The target is a Treponema protein of the bacteriophage lambda NinG family, or possibly one domain of it, and the binder is an 82-residue minibinder.

Target sequence: MRRHKIPIEKVQTAFNNAIKRRDCRCMIKDYEPCYGQLECSHFFTVGSNPALRFYPPNAYTQCSKHHWKHHNVWKYGDNLISYQGWLEEHHKQDLEKMEVLRHRYIKYDDDLKAEIIRLCNADKLDELQKLIEEKLQ

Starting binder: MTEEEAAERAERRLREQGIPARLREAFYDPDSGNYSLIFRADDGRLVEVSVDPDGEVEVAEFPADPEESDELEAFFVALYRQ

The site spans two helical stretches of the target, E9 to K20 and S64 to N72, and the loops and strand from Y35 to G47. None of these binders has been made or tested, so all structures and outcomes are computed. Each mutant carries one or more binder swaps and is compared with the parent, the best design so far.

## Mutant 1

Does F62→N make the predicted binder–target association less stable?

Result: No, predicted stability is about the same, and the parent stays. The binder's loop residue F62 rests against target Y35 and G36, whereas asparagine only grazes Y35. Binder S36 and S50 gain hydrogen bonds to target E39 and Q37, respectively, which may offset the lost packing and a lost backbone bond from binder E48 to Q37.

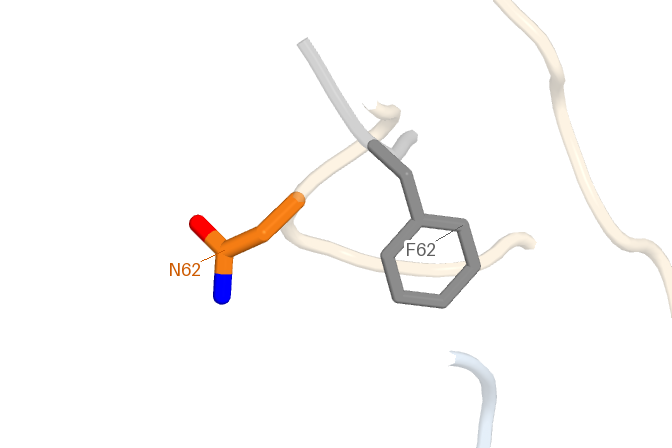
F62→N, with the old binder laid onto the new pose; close-ups show old side chains gray, new ones orange and target residues blue, though none is near enough here. The close-ups each come from a single predicted structure, whose polar contacts are dashed; the text counts only contacts that most of the models share.

## Mutant 2

Suppose someone swapped in P53→A + F76→L. Would that upgrade predicted binding?

Result: No, it is a large predicted downgrade, with no reliable pose. In the parent, loop residue P53 lies against target E9 and Q12, and F76, in the second helix, against target Y35 and S64. Both swaps remove a ring, and either could be responsible.

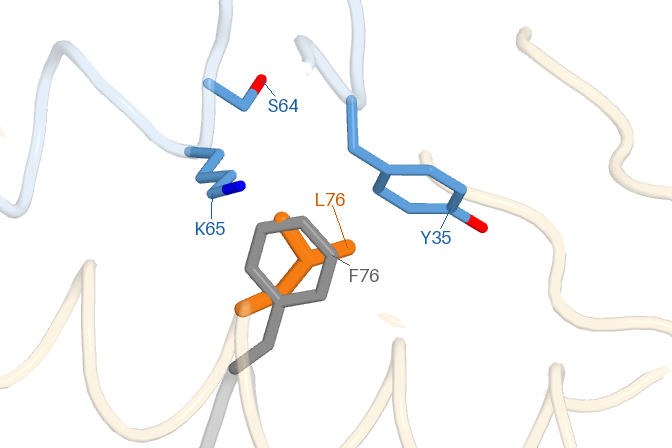
F76→L, laid onto the parent's pose near target Y35, S64 and K65.

## Mutant 3

Would trading the parent for E48→Y + E58→R improve our predicted hit?

Result: No, it is a major predicted setback, and the binder cannot be placed confidently. Binder E48, in the third strand, hydrogen-bonds to target Q37 and S64, while E58, in the fourth, just brushes Q37. Tyrosine may be too bulky for that polar niche, though the charge reversal at 58 could also matter.

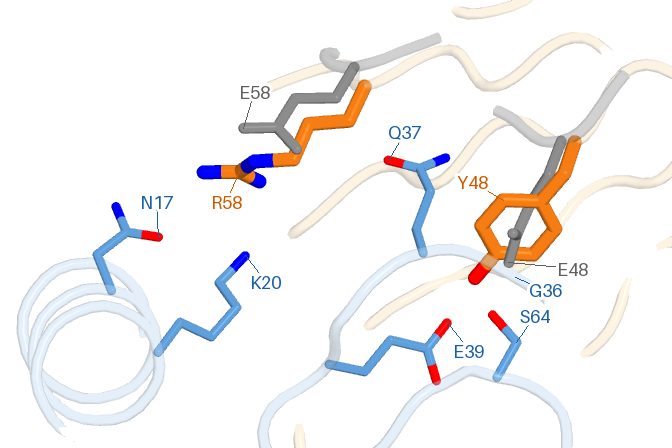
E48→Y + E58→R, laid onto the parent's pose near target K20, Q37, E39 and S64.

## Mutant 4

Does Y28→R + D31→N impair predicted binding?

Result: Yes, predicted binding is severely impaired, leaving no dependable pose. The parent's loop residue D31 nestles against target H42, T45 and V46 and hydrogen-bonds to the V46 backbone. Asparagine keeps the shape but loses the charge, possibly weakening that bond. Binder Y28, in the first strand, hardly reaches target W68, but replacing it might disturb the fold.

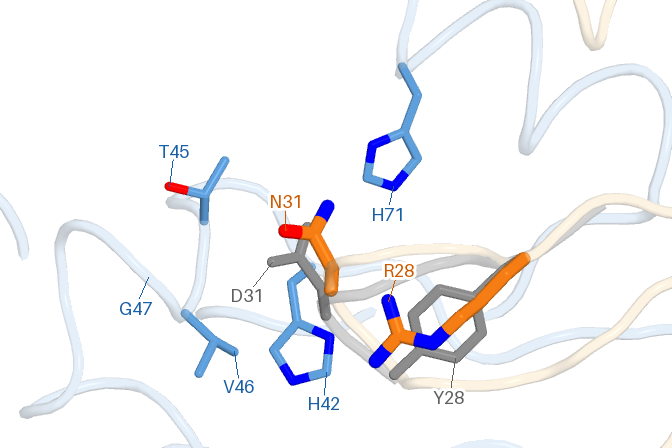
Y28→R + D31→N, laid onto the parent's pose near target H42, T45, V46 and H71.

## Mutant 5

Does D31→N + F62→Y + L72→A enhance predicted binding?

Result: No, it greatly reduces predicted binding, and the pose changes. Binder N31 leaves the target's V46 loop for G36. Binder positions 62 and 72 both leave target Y35: Y62 hydrogen-bonds to target K69 and leans on target Y76, while A72 makes only glancing contacts. No single swap can be blamed for the shift.

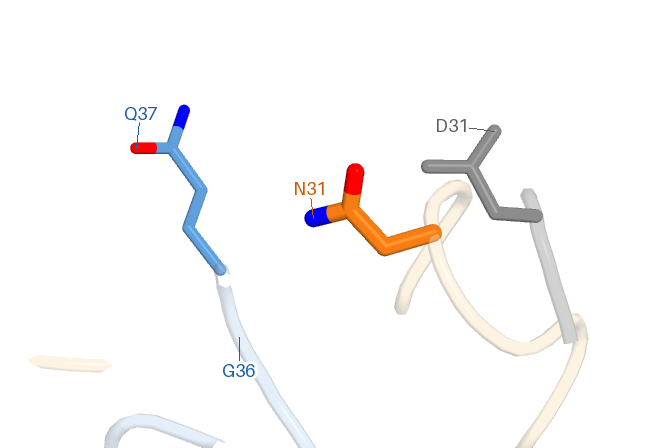
D31→N near target G36 and Q37, with the old binder laid onto the new pose.

## Mutant 6

Does D31→P + E48→V + L72→V make the predicted association less stable?

Result: Yes, it is predicted to be far less stable, with no trustworthy pose. Neither proline nor valine has a side chain that can form the hydrogen bonds made by binder D31 and E48. Valine also has less reach than the helical L72, which touches target Y35.

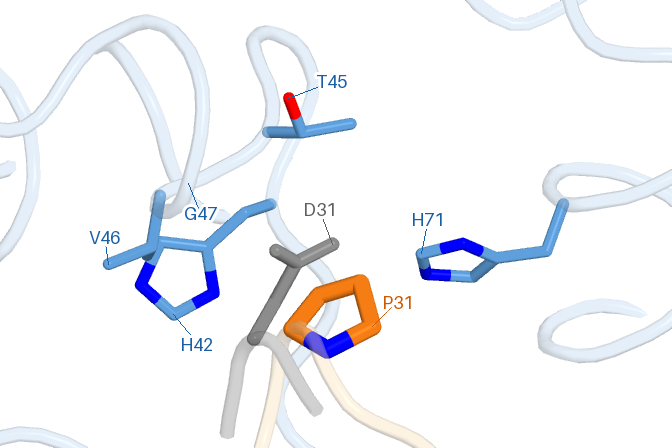
D31→P, laid onto the parent's pose near target H42, T45 and V46.

## Mutant 7

Suppose someone swapped in D31→H. Would that upgrade predicted binding?

Result: No, it is a steep predicted downgrade, without a convincing pose. This lone swap shows that binder position 31 matters in its own right. A small carboxylate probably suits the target's V46 backbone and nearby H42 better than a bulkier, mostly neutral ring.

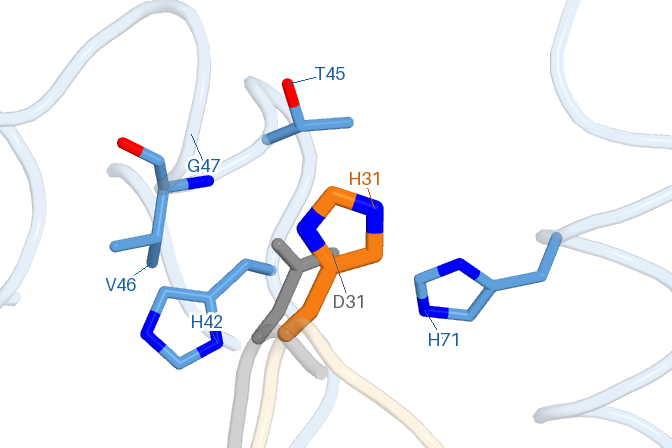
D31→H, laid onto the parent's pose near target H42, T45 and V46.

## Mutant 8

Would trading the parent for P53→A + L72→D + Y80→F improve our predicted hit?

Result: No, the predicted setback is large, and the pose is uncertain. The swaps remove the proline beside target E9 and Q12, replace the leucine on target Y35 with a charge, and strip a hydroxyl from the helical residue on target W68. Burying an aspartate is a plausible cost, but it is not tested alone.

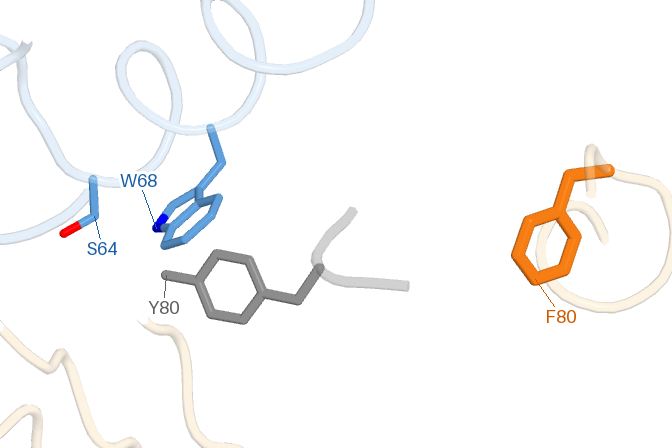
Y80→F, laid onto the parent's pose near target S64 and W68.

## Mutant 9

Does E48→Q impair predicted binding?

Result: No, it improves predicted binding, and this mutant becomes the parent. Binder E48 sits close to target E39, another negative charge. Glutamine keeps hydrogen bonds to the target's Q37 backbone and S64 and adds contact with G36. The gain probably comes from removing the repulsion while preserving shape and polarity.

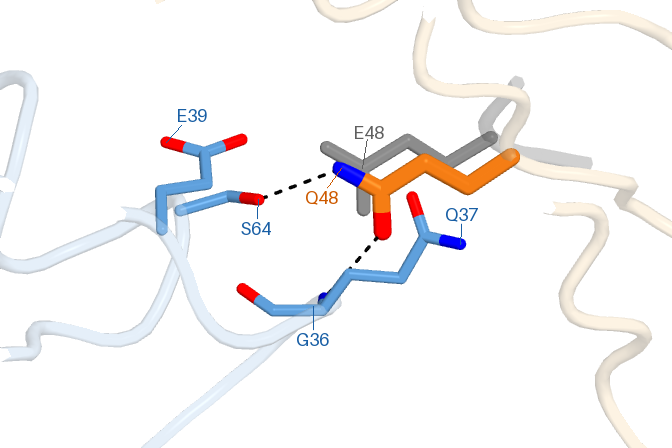
E48→Q beside target G36, Q37, E39 and S64.

## Mutant 10

Does S32→D + L72→A + L79→Q enhance predicted binding?

Result: No, predicted binding falls sharply. In the binder's loop, D32 keeps serine's backbone bond to target N16 and adds hydrogen bonds to target H42 and H67. In its helix, A72 still touches target Y35, but Q79 loses leucine's contacts with target K65 and K69 and its backbone bond to W68. Weaker hydrophobic packing may outweigh the new bonds.

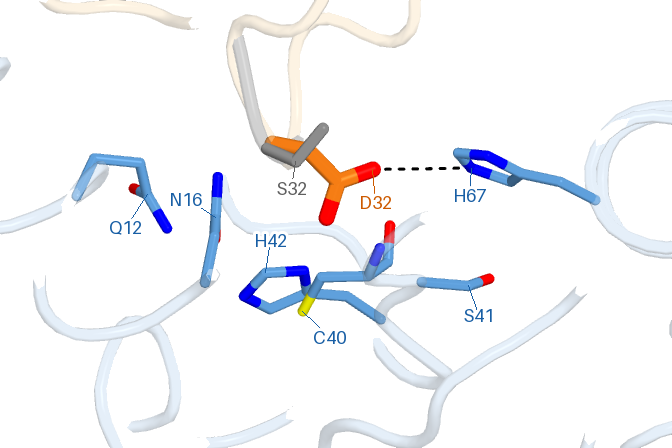
S32→D among target N16, H42 and H67.

## Mutant 11

Does D52→S + Y80→H make the predicted association less stable?

Result: No, the predicted association becomes more stable, and both swaps carry forward. S52, in the binder's third strand, hydrogen-bonds to target T13 as aspartate does, while H80 gives up steady contact with target W68. Binder Q48 gains a hydrogen bond to target E39, and binder D54 gains one to T13 but loses its salt bridge to K10. Less negative charge near target E9 might help, but the contacts do not clearly explain the gain.

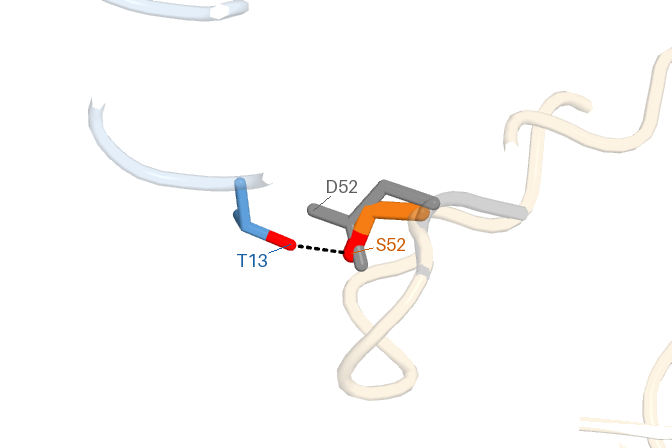
D52→S beside target T13.

## Mutant 12

Suppose someone swapped in S36→E + D54→G. Would that upgrade predicted binding?

Result: No, it is a heavy predicted downgrade, and no firm pose emerges. Binder S36, in the second strand, hydrogen-bonds to target E39, so glutamate there probably sets like charges together. Glycine also removes the loop side chain that touches target E9, K10 and T13.

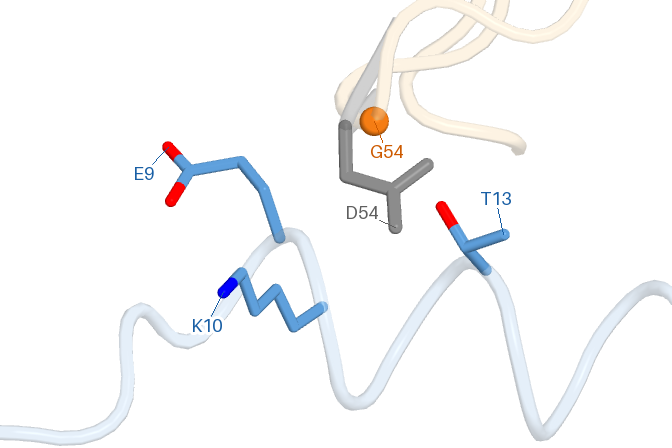
D54→G beside target E9, K10 and T13.

## Mutant 13

Would trading the parent for A60→Y + F62→N + F75→A improve our predicted hit?

Result: Yes, it is a predicted improvement, and all three swaps carry forward. In the binder's fourth strand, Y60 covers target G36 as well as the Q37 that alanine touches. Binder N62 stays against target Y35 and hydrogen-bonds to the G36 backbone. In the helix, A75 trades phenylalanine's contacts with target K65 and K69 for packing and a backbone bond with W68.

Binder E58 also gains a salt bridge to target K20, and binder P63 a backbone bond to Y35. F62→N alone made little difference in the starting design, so any benefit from it seems to depend on context.

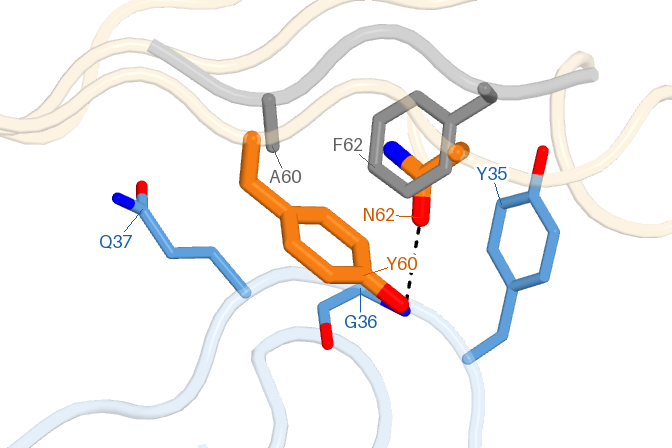
A60→Y + F62→N beside target Y35, G36 and Q37.

## Mutant 14

Does D31→K + P63→M + E71→V impair predicted binding?

Result: Yes, predicted binding is badly impaired, with no credible pose. Lysine reverses the charge facing the target's V46 loop, and valine cannot form the salt bridge from binder E71 to target K69. Methionine may also loosen the binder loop that bonds to target Y35.

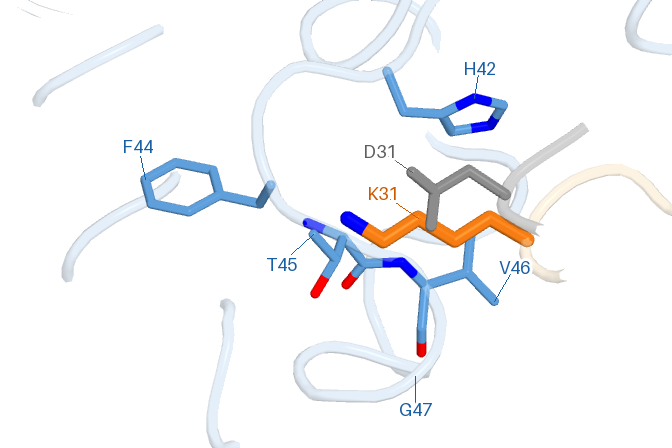
D31→K, laid onto the parent's pose near target H42, T45 and V46.

## Mutant 15

Does E58→N + E68→D enhance predicted binding?

Result: No, it greatly reduces predicted binding. Binder N58 keeps its backbone bond to target Q37 but loses the salt bridge to K20. In the binder's helix, D68 loses glutamate's salt bridge to target K65 and its contact with Y35. Aspartate is still negative, so reach probably matters here as well as charge.

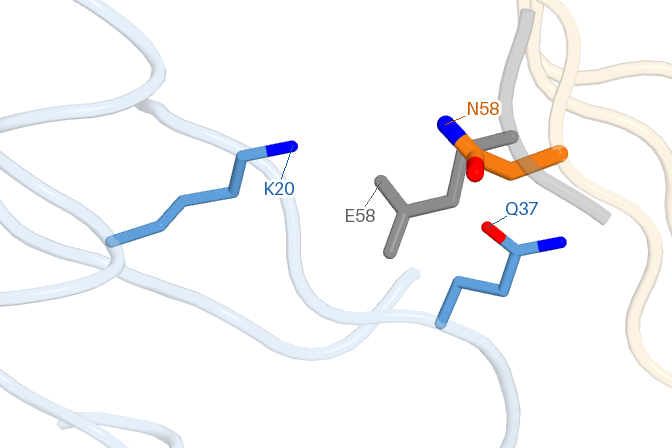
E58→N near target K20 and Q37.

## Mutant 16

Does D29→H + D31→P make the predicted association less stable?

Result: Yes, predicted stability drops steeply, and the pose is unresolved. Binder D29, in the first strand, only skims target C40, H67 and H71 in this parent. Losing D31's hold on the V46 loop is the likelier cause, though histidine could add crowding.

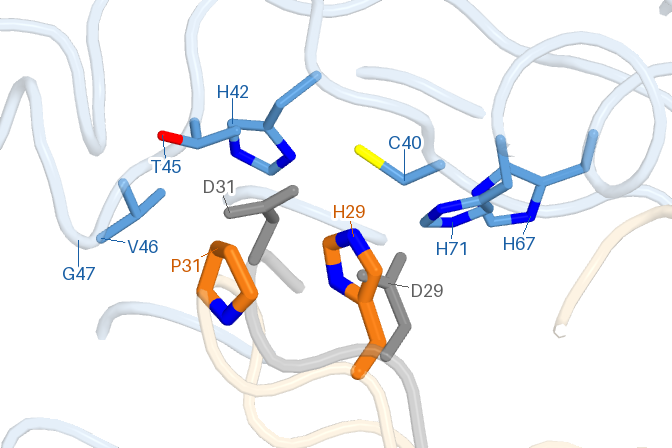
D29→H + D31→P, laid onto the parent's pose near target H42, V46, H67 and H71.

## What the predictions favor

The best design is mutant 13, which carries E48→Q + D52→S + A60→Y + F62→N + F75→A + Y80→H. It is predicted to bind far better than the starting binder, with a confidently modelled interface.

Final binder: MTEEEAAERAERRLREQGIPARLREAFYDPDSGNYSLIFRADDGRLVQVSVSPDGEVEVYENPADPEESDELEAAFVALHRQ

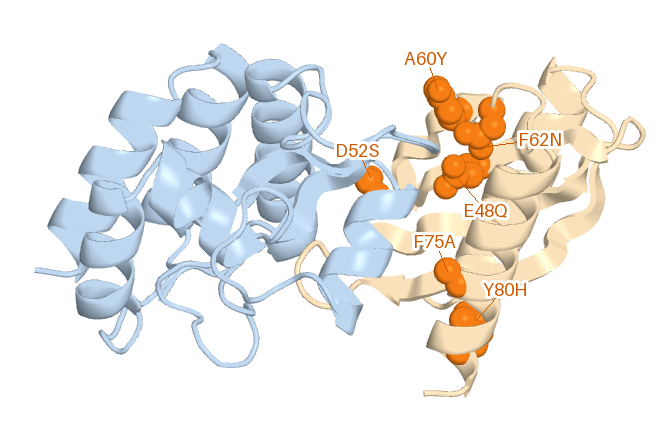
The final complex, with the target pale blue, the binder pale orange and side chains that differ from the start as orange spheres.

The predictions favor aspartate at binder position 31, against target H42, T45 and V46. Every mutant replacing it fares far worse, although only histidine is tested alone. Near target E39 they favor neutral hydrogen-bonding side chains, most clearly glutamine at 48 and probably serine at 36.

The remaining preferences rest on combined swaps and are less certain. The target's Y35–Q37 loop is well served by binder Y60, N62, P63 and L72, and the helix around target T13 by binder S52, P53 and D54. Glutamates at binder positions 58, 68 and 71 reach target K20, K65 and K69, while binder A75 and L79 sit against target W68.

The predictions argue against placing acids near target E39, shortening the glutamates that reach the lysines, and giving up the leucines at binder positions 72 and 79.